Side chains at a minibinder interface with a bacterial methyltransferase domain

A tryptophan on one of the target's helices marks this site, with a cluster of arginines further along the helix and a strand and several loops alongside. The target is a bacterial methyltransferase type 11 domain-containing protein, and the binder is an 82-residue miniprotein. Every structure and binding outcome here comes from a prediction model, and none has been measured.

Target sequence: MVTGLLARAWWDRLRGRLEPRPYPFEHAALLESPLRQLFASPRRVFAALDLKPAERVLEIGAGIGYYSLEATRRIGSSGRLICLDIQWEMLVEARRRLRAAGSESAEFVQASAEYLPFASGSFDHVILVTVLGEIPDRSQTLREIRRVLRPGGRLSVSEQLPDPDFVAPDTLRRQLRAAGFVEEATRKQFPLAYTSTWHVGK

Starting binder sequence: MRRLKIKIEEEKDSDGDPFVRVRVYDEDVPDRFLPHGRFSIMFPAPDSPEDAKRYLEEFAEDDSGPLPPDLRRVARRLLKRL

Co-folded model of the target and the binder:
């Protein structure tokens, strides 16, 4: 059973390299596998982040909200989390899951990451967890992220194998530097994951 | 000139909990192309017409939140028709 899930993820990774696509809803169970909880739990990912109480946070590619609950806990009731995904069905499930866990600070927006419907400077922190590789026009998305971040705002990217759309650290650095971000910190997370935080350059 | 439309629908999650979907869209552009200014957002289902009006008033006046500015514009238009 685990072997079948890993083979499916590997096949999806190959397909994603040839035809980048949003992560299919029918594979959402892979996101919560016990293997993922051991290596890239929300607590481990967010331990590499410095979310502050009362921050305004945008999570792009929130999916079913696997990481969103931890974000809401860290920013507190005075914070605002926008869970953004292109797939409405993901956000319906994310709302259900966060409400069941008692979270009140999350809002759910279906939109393209390439054309964010928010005003410039609206966010303190933007978070991409296993989603950057799914985005067809990464340059446009990074421009939009930079636009919606306040001066001094931060972008965090977390990537994990065996995600078929895994973005290698050197590729990430090239793309983020080209978009005007300055690297703040990168943490490797055993066995093959990393979380990298960047701030908006001058 | 782009003409933005609104569609407001009540939906339920898999637990039967109701919520409202507000879609801001261009009539002539398919949903799979979510261009600039198009989005959907979730709100709590209002318990009454008075609650619905109160929610619109809050959205129309929310200058400080990260919510889409087109939502504020839309809420103001709806309030004028009430």
């Amino acid at each position: 059973m685990v072997t079948g899930l890993l083979a499916r993820a590997w096949w999806d990774r190959l397909r994603g390299r040839l035809e980048p696509r949003p992560y299919p809803f029918e594979h959402a169970a892979l996101l919560e596998s016990p293997l993922r909880q051991l290596f890239a739990s929300p607590r481990r990912v967010f331990a590499a982040l410095d979310l502050k109480p009362a921050e305004r946070v945008l999570e792009i590619g929130a999916g079913i909200g696997y990481y969103s609950l931890e974000a809401t806990r860290r920013i507190g009731s005075s914070g605002r989390l926008i869970c953004l995904d292109i797939q409405w069905e993901m956000l319906v499930e994310a709302r259900r899951r966060l409400r069941a866990a008692g979270s009140e600070s999350a809002e759910f927006v279906q939109a393209s990451a390439e054309y964010l419907p928010f005003a410039s400077g609206s966010f303190d922190h933007v978070i991409l967890v296993t989603v950057l590789g799914e985005i067809p026009d990464r340059s446009q998305t990074l421009r939009e992220i930079r636009r919606v971040l306040r001066p001094g705002g931060r972008l965090s990217v977390s990537e994990q194998l065996p995600d078929p759309d895994f973005v290698a650290p050197d590729t990430l650095r090239r793309q983020l530097r080209a978009a005007g971000f300055v690297e703040e910190a990168t943490r490797k997370q055993f066995p093959l994951a990393y979380t990298s935080t960047w701030h908006v350059g001058k | 000139m782009r003409r933005l439309k609104i569609k407001i629908e009540e939906e339920k999650d898999s637990d039967g909990d109701p919520f409202v979907r507000v879609r801001v869209y261009d009539e002539d552009v398919p949903d799979r192309f979510l261009p600039h200014g198009r989005f959907s957002i979730m709100f709590p289902a209002p318990d009454s017409p008075e609650d619905a009006k109160r929610y619109l008033e809050e959205f129309a006046e929310d200058d400080s939140g990260p919510l889409p500015p087109d939502l504020r514009r839309v809420a103001r238009r709806l309030l004028k028709r009430l």

The binder's third strand pairs with the target's Phe108 and Gln110 through backbone hydrogen bonds. Its first two strands face the helix carrying Trp88, Arg95 and Arg96, and a loop reaches toward the target's Ile82, Phe118 and Phe123. Each variant is compared with the working design, the best so far. Substitutions are always in the binder.

The mutant with asparagine in place of Ser40 should bind the target much as the working design does. This third-strand residue lies against the target's Trp88 and hydrogen bonds to Gln110 through both backbone and side chain. Asparagine, also small and polar, preserves these contacts and rests more closely on Gln110. The working design keeps serine.

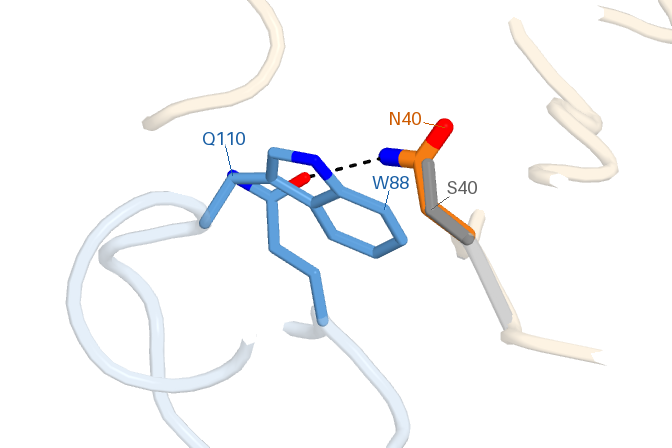
Asparagine in place of Ser40 beside the target's Trp88 and Gln110, with the old side chain gray, the new one orange and target residues blue. The close-ups each come from a single predicted structure, whose polar contacts are dashed; only those that persist from model to model count as bonds in the text.

A variant with aspartate in place of Met42 is predicted to be the weaker binder and is dropped. From the third strand, methionine fits among the target's Trp88, Leu91, Val92, Arg95 and Phe108. Aspartate keeps the backbone pairing with Phe108 and forms salt bridges with Arg95 and Arg99, but no longer reaches Trp88, Leu91 or Val92. The likely reading is that charge pairing cannot repay the loss of hydrophobic burial in this pocket.

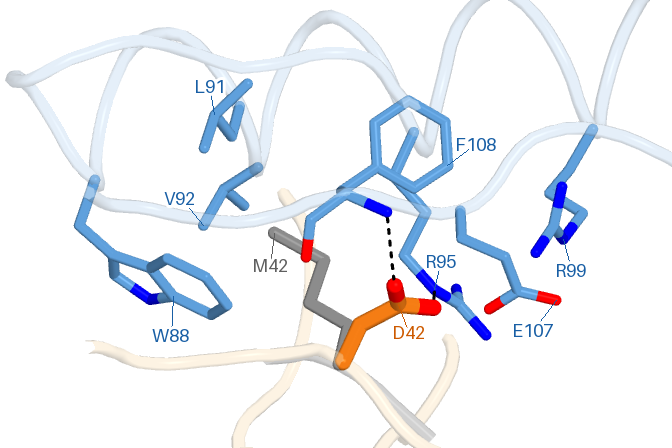
Aspartate in place of Met42, among the target's Trp88, Leu91, Val92, Arg95, Arg99 and Phe108.

The binder bearing lysine in place of Asp15 is expected to engage the target about as tightly as the working design. The loop aspartate forms a salt bridge with the target's Arg96, whereas lysine only leans against it. Nearby, the binder's Asp13 and Pro18 lose their polar links to Arg95. Tolerance of a charge reversal suggests that these links contribute little, perhaps because water competes for them. Asp15 stays.

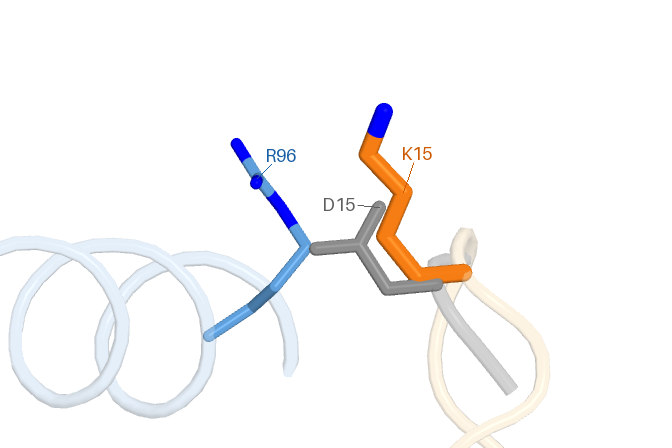
Lysine in place of Asp15, next to the target's Arg96.

With glutamate in place of His36, the target should find the binder an essentially unchanged partner. The loop histidine rests on the target's Tyr115, which glutamate hardly reaches. The binder shifts, trading contacts around the target's Phe118 and gaining a salt bridge from its Asp62 to the target's Arg80. The Tyr115 contact appears dispensable, though the rearrangement could mask a cost. Histidine is retained.

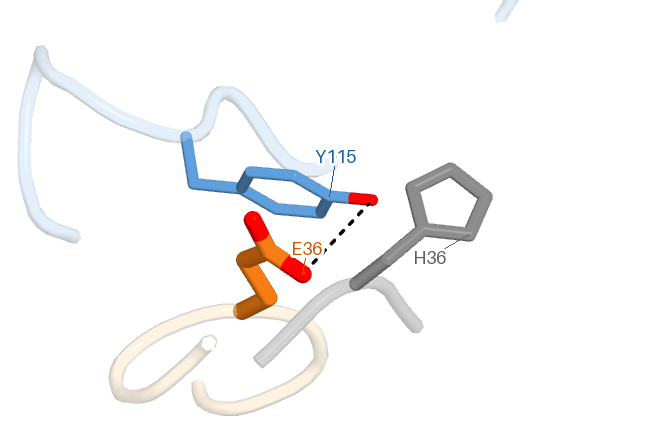
Glutamate in place of His36 near the target's Tyr115, with the old binder laid onto the new pose.

The model suggests that glutamate in place of Asp13 leaves affinity about where it was. On the first strand, aspartate pairs with the target's Arg95 and touches Arg96. The longer glutamate also pairs with Arg99 and hydrogen bonds to the backbone of Arg96, while the binder's Asp15 switches from Arg96 to Arg99. These flexible arginines seem to accept several equivalent arrangements of acids, and the substitution is not adopted.

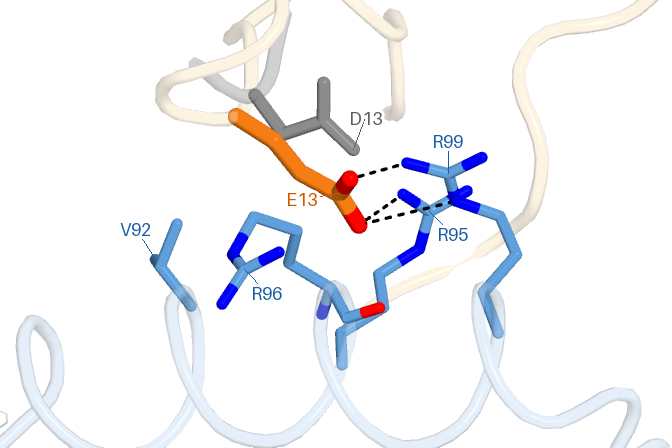
Glutamate in place of Asp13, with the target's Val92, Arg95, Arg96 and Arg99.

The mutant with glycine in place of Asp15 should bind about as well as the working design. Removing the side chain gives up the salt bridge and nearly all contact with the target's Arg96. As with lysine, the inference is that this loop position supplies little of the interface. The working design is unchanged.

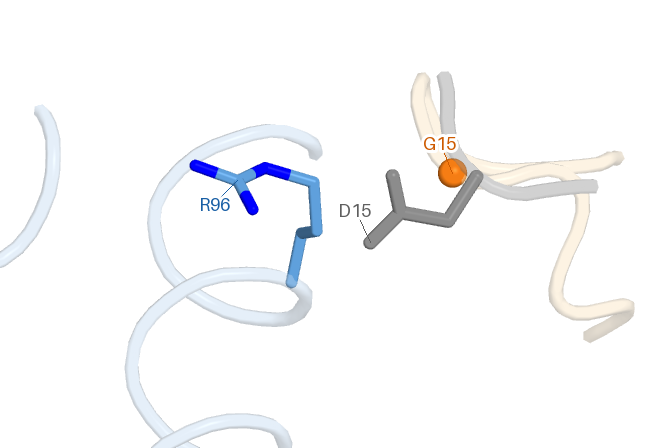
Glycine in place of Asp15, near the target's Arg96.

A variant with phenylalanine in place of Leu67 is predicted to be the stronger binder. In this loop, leucine lies against the target's Glu107, a poor match for a hydrocarbon side chain. Phenylalanine instead settles onto Ile82, Val109 and Phe118. The binder's Pro66 also gains contact with Phe118 and its Asp62 pairs with Arg80, while some contacts lapse elsewhere. Burying a broad ring against a hydrophobic patch probably accounts for the gain. This becomes the working design.

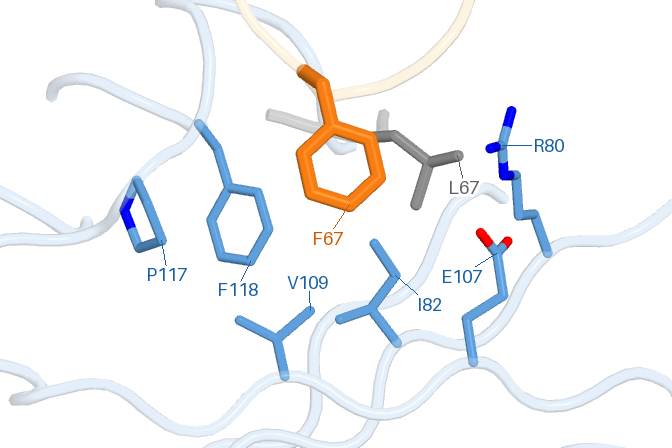
Phenylalanine in place of Leu67, with the target's Ile82, Glu107, Val109 and Phe118.

The binder bearing threonine in place of both Glu11 and Asp17, with alanine in place of Ile41, is expected to engage the target far less tightly than the working design. On the first strand, Thr11 loses the hydrogen bond that glutamate makes to the target's Trp88. Position 17, on the second strand, only grazes Arg95 and Arg99 before and after, and position 41, on the third, remains at the fringe of Phe108 and Val109. These small contact changes do not fully explain so large a drop. Shrinking the isoleucine might loosen the binder's own core, but no substitution can be singled out, and all are discarded.

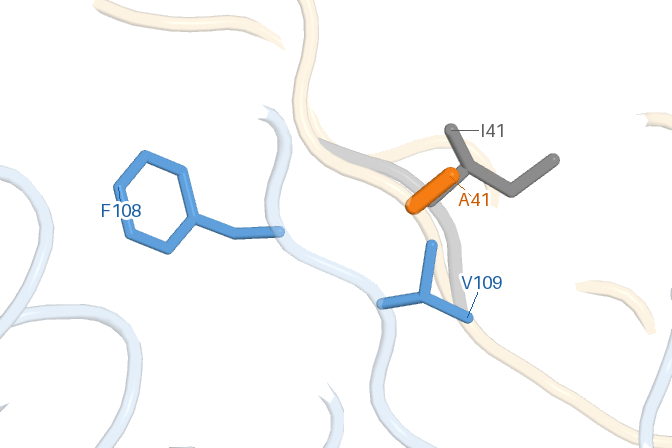
Alanine in place of Ile41, beside the target's Phe108 and Val109.

With leucine in place of Pro66, the target should find the binder a looser partner. The loop proline sits against the target's Arg80, Ile82, Phe118 and Phe123, and its backbone hydrogen bonds to Ala119. Leucine leaves Ile82 and Phe118 for the more polar Arg56 and Ser122. The binder shifts, its Gly65 takes over the bond to Ala119, its Phe67 loses Val109, and the Asp62 salt bridge breaks. The compact, rigid proline plausibly seats the whole loop on the patch, and it is kept.

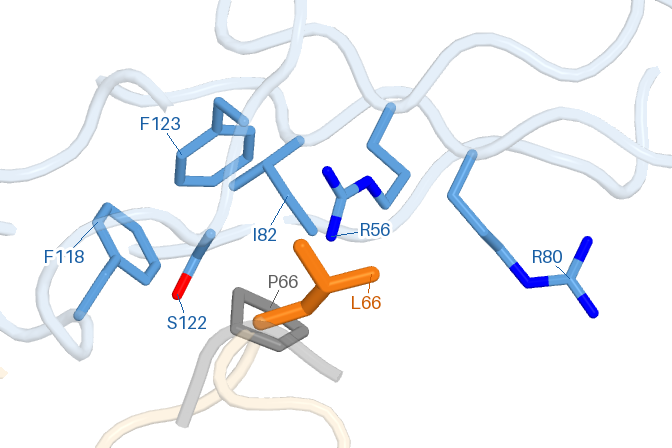
Leucine in place of Pro66, with the target's Arg56, Arg80, Ile82, Phe118, Ser122 and Phe123.

The model suggests that alanine in place of Pro44 leaves affinity essentially as before. Neither residue makes lasting contact with the target from this loop, so the indifference is unsurprising. The working design keeps proline.

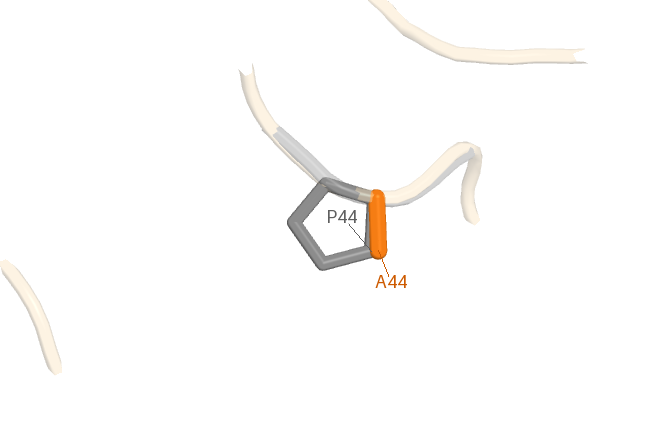
Alanine in place of Pro44, with the old binder laid onto the new pose and no target residue close enough to draw.

The mutant with methionine in place of Phe19 should bind much as the working design does. The second-strand phenylalanine covers the target's Trp88, Val92 and Arg95. Methionine holds the latter two but leaves Trp88 as the binder shifts. A sizeable nonpolar side chain seems sufficient here, aromatic or not. Phe19 stays.

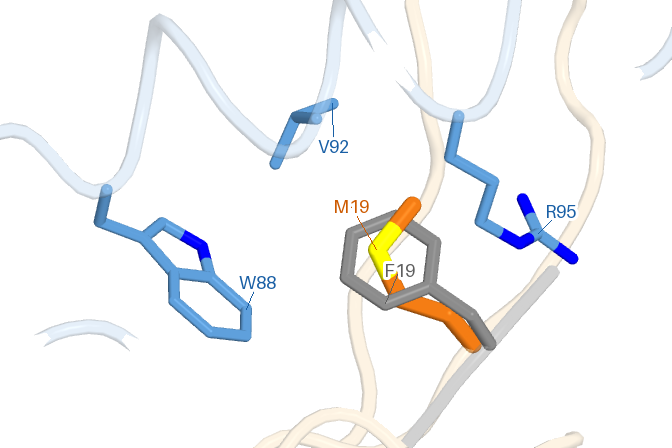
Methionine in place of Phe19, with the target's Trp88, Val92 and Arg95.

A variant with methionine in place of Phe33 is predicted to be neither stronger nor weaker. The loop phenylalanine rests on the target's Glu114, and methionine finds no stable contact. A nonpolar ring against an acid probably offers little to lose. The substitution is not carried forward.

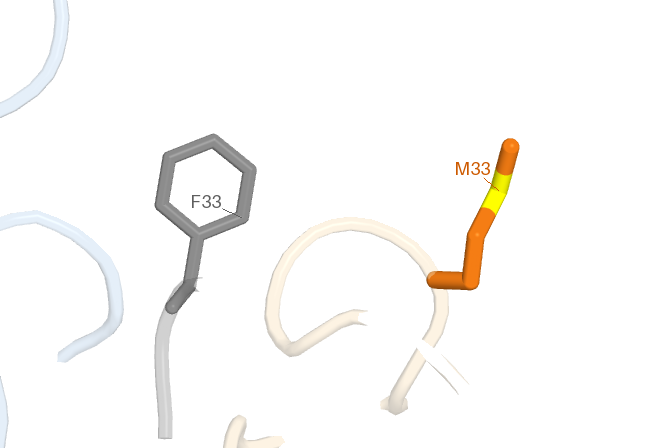
Methionine in place of Phe33, with the old binder laid onto the new pose and no target residue close enough to draw.

The binder bearing histidine in place of Phe33 is expected to engage the target about as tightly as the working design. Histidine hydrogen bonds to the target's Glu114 and also touches Ser112 and Tyr115. Since neither adding nor removing contacts here moves the prediction, this position appears peripheral. Phenylalanine remains.

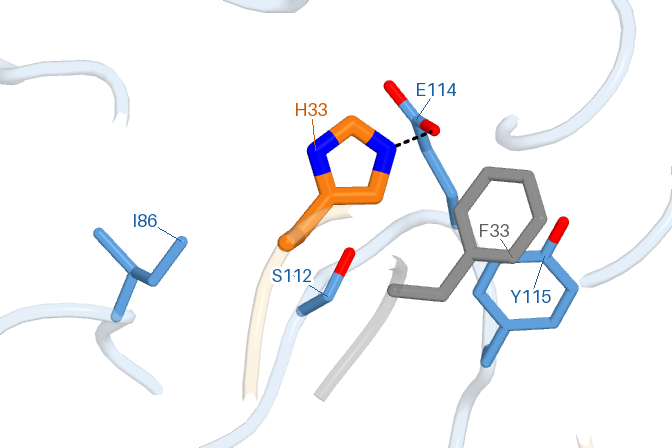
Histidine in place of Phe33 near the target's Ser112, Glu114 and Tyr115, with the old binder laid onto the new pose.

With glutamine in place of Phe19, valine in place of Arg21 and tryptophan in place of Pro35, the target should find the binder a much looser partner. On the second strand, Gln19 only brushes the target's Trp88, Val92 and Arg95, and Val21 still touches Trp88 but lacks arginine's hydrogen bond to Gln110. In the loop, Trp35 reaches Ile86, Gln110 and Ser112, where proline has no steady partner. Contacts with Arg96 also lapse. Losing both hydrophobic cover on the helix and the bond to Gln110 is a plausible cause, but the effects cannot be separated, and the set is dropped.

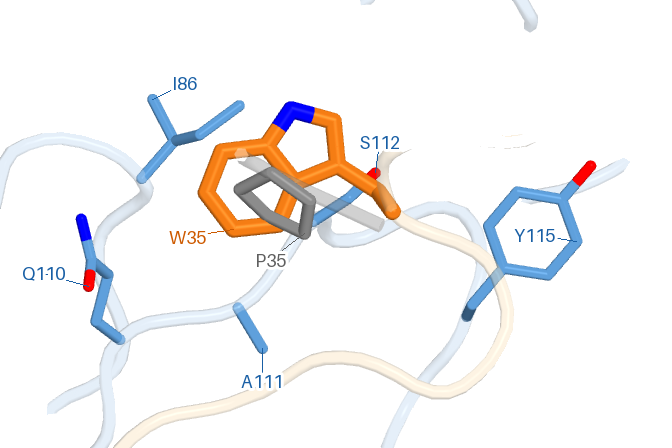
Tryptophan in place of Pro35 near the target's Ile86, Gln110 and Ser112, with the old binder laid onto the new pose.

The model suggests that methionine in place of Phe19, phenylalanine in place of Pro66 and methionine in place of Phe67 together lower affinity. Met19 again leaves the target's Trp88, which is tolerated on its own, so suspicion falls on the loop. Phe66 keeps Ile82 but, like leucine, reaches toward Arg56 and loses Phe118 and the backbone bond to Ala119. Met67 abandons the hydrophobic patch for Glu107, where the original leucine lies. Either loop substitution could be responsible, and the working design stands.

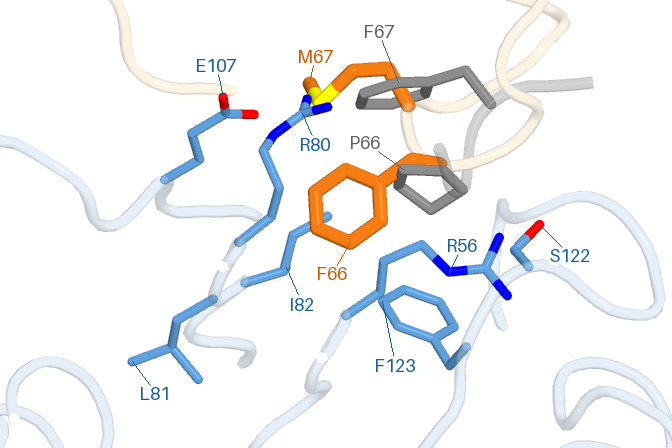
Phenylalanine in place of Pro66 and methionine in place of Phe67, with the target's Arg56, Arg80, Ile82, Glu107 and Phe123.

The mutant with glycine in place of Asp15, now made alongside Phe67, should bind about as well as the working design. The salt bridge to the target's Arg96 again disappears at no evident cost, and aspartate is again left in place.

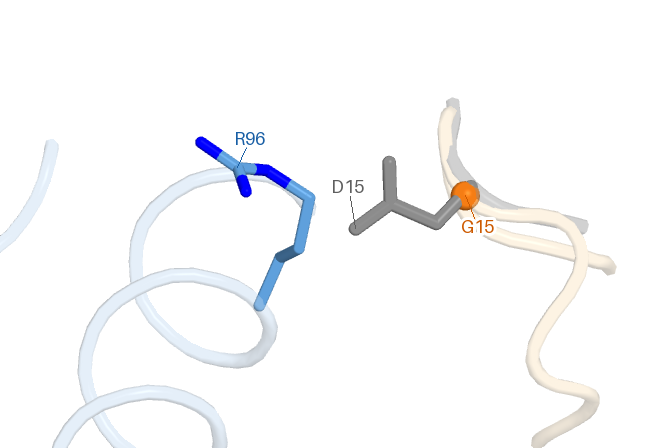
Glycine in place of Asp15 in the Phe67 binder, near the target's Arg96.

A variant with aspartate in place of Glu11, tryptophan in place of Pro35 and asparagine in place of Ser40 is predicted to be the stronger binder. Asp11 preserves the hydrogen bond to the target's Trp88, and Asn40 keeps serine's contacts with Trp88 and Gln110. Trp35 spreads over Ile86, Gln110, Ala111 and Ser112, surface that proline leaves unused. The binder's Asp17 also gains salt bridges with Arg95 and Arg99, and its His36 returns to Tyr115. The added tryptophan surface is an attractive explanation, particularly as Asn40 alone makes little difference in the starting binder. Yet Trp35 is never tested alone and also occurs in a variant predicted to be much weaker, so credit belongs to the set, which is adopted.

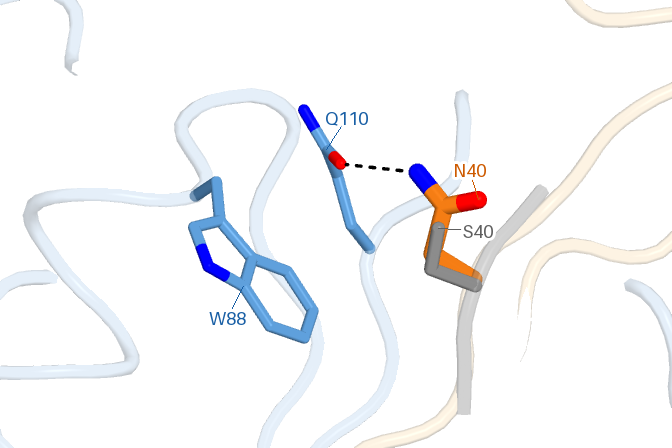
Asparagine in place of Ser40 beside the target's Trp88 and Gln110, with the old binder laid onto the new pose.

This is the best design overall, differing from the start by Asp11, Trp35, Asn40 and Phe67. It is predicted to bind far better than the starting design, with a confidently modelled interface.

Final binder sequence: MRRLKIKIEEDKDSDGDPFVRVRVYDEDVPDRFLWHGRFNIMFPAPDSPEDAKRYLEEFAEDDSGPFPPDLRRVARRLLKRL

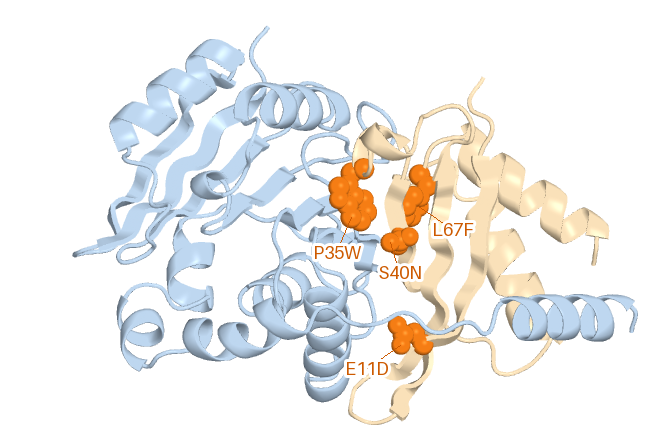
The final complex, with the target pale blue, the binder pale orange and the side chains that differ from the start as orange spheres.

The predictions favor a binder that pairs a strand with the target's Phe108 and Gln110 and buries nonpolar side chains on either side. They favor methionine at binder position 42, in the pocket by the target's Trp88, Leu91 and Val92, and a compact proline at 66 followed by an aromatic ring at 67, on the patch around Ile82, Val109 and Phe118. Position 19 accepts phenylalanine or methionine, and position 40 serine or asparagine. On evidence from combined substitutions only, they also favor an acid at 11 to hydrogen bond with Trp88, arginine at 21 for Gln110, tryptophan at 35 beside Ile86, and keeping isoleucine at 41.

The substitutions tried at binder positions 13, 15, 33, 36 and 44 make little predicted difference. What the predictions disfavor is an acid at 42, even one that gains salt bridges, a bulkier residue at 66, and combinations that strip the binder's contacts around the target's Trp88.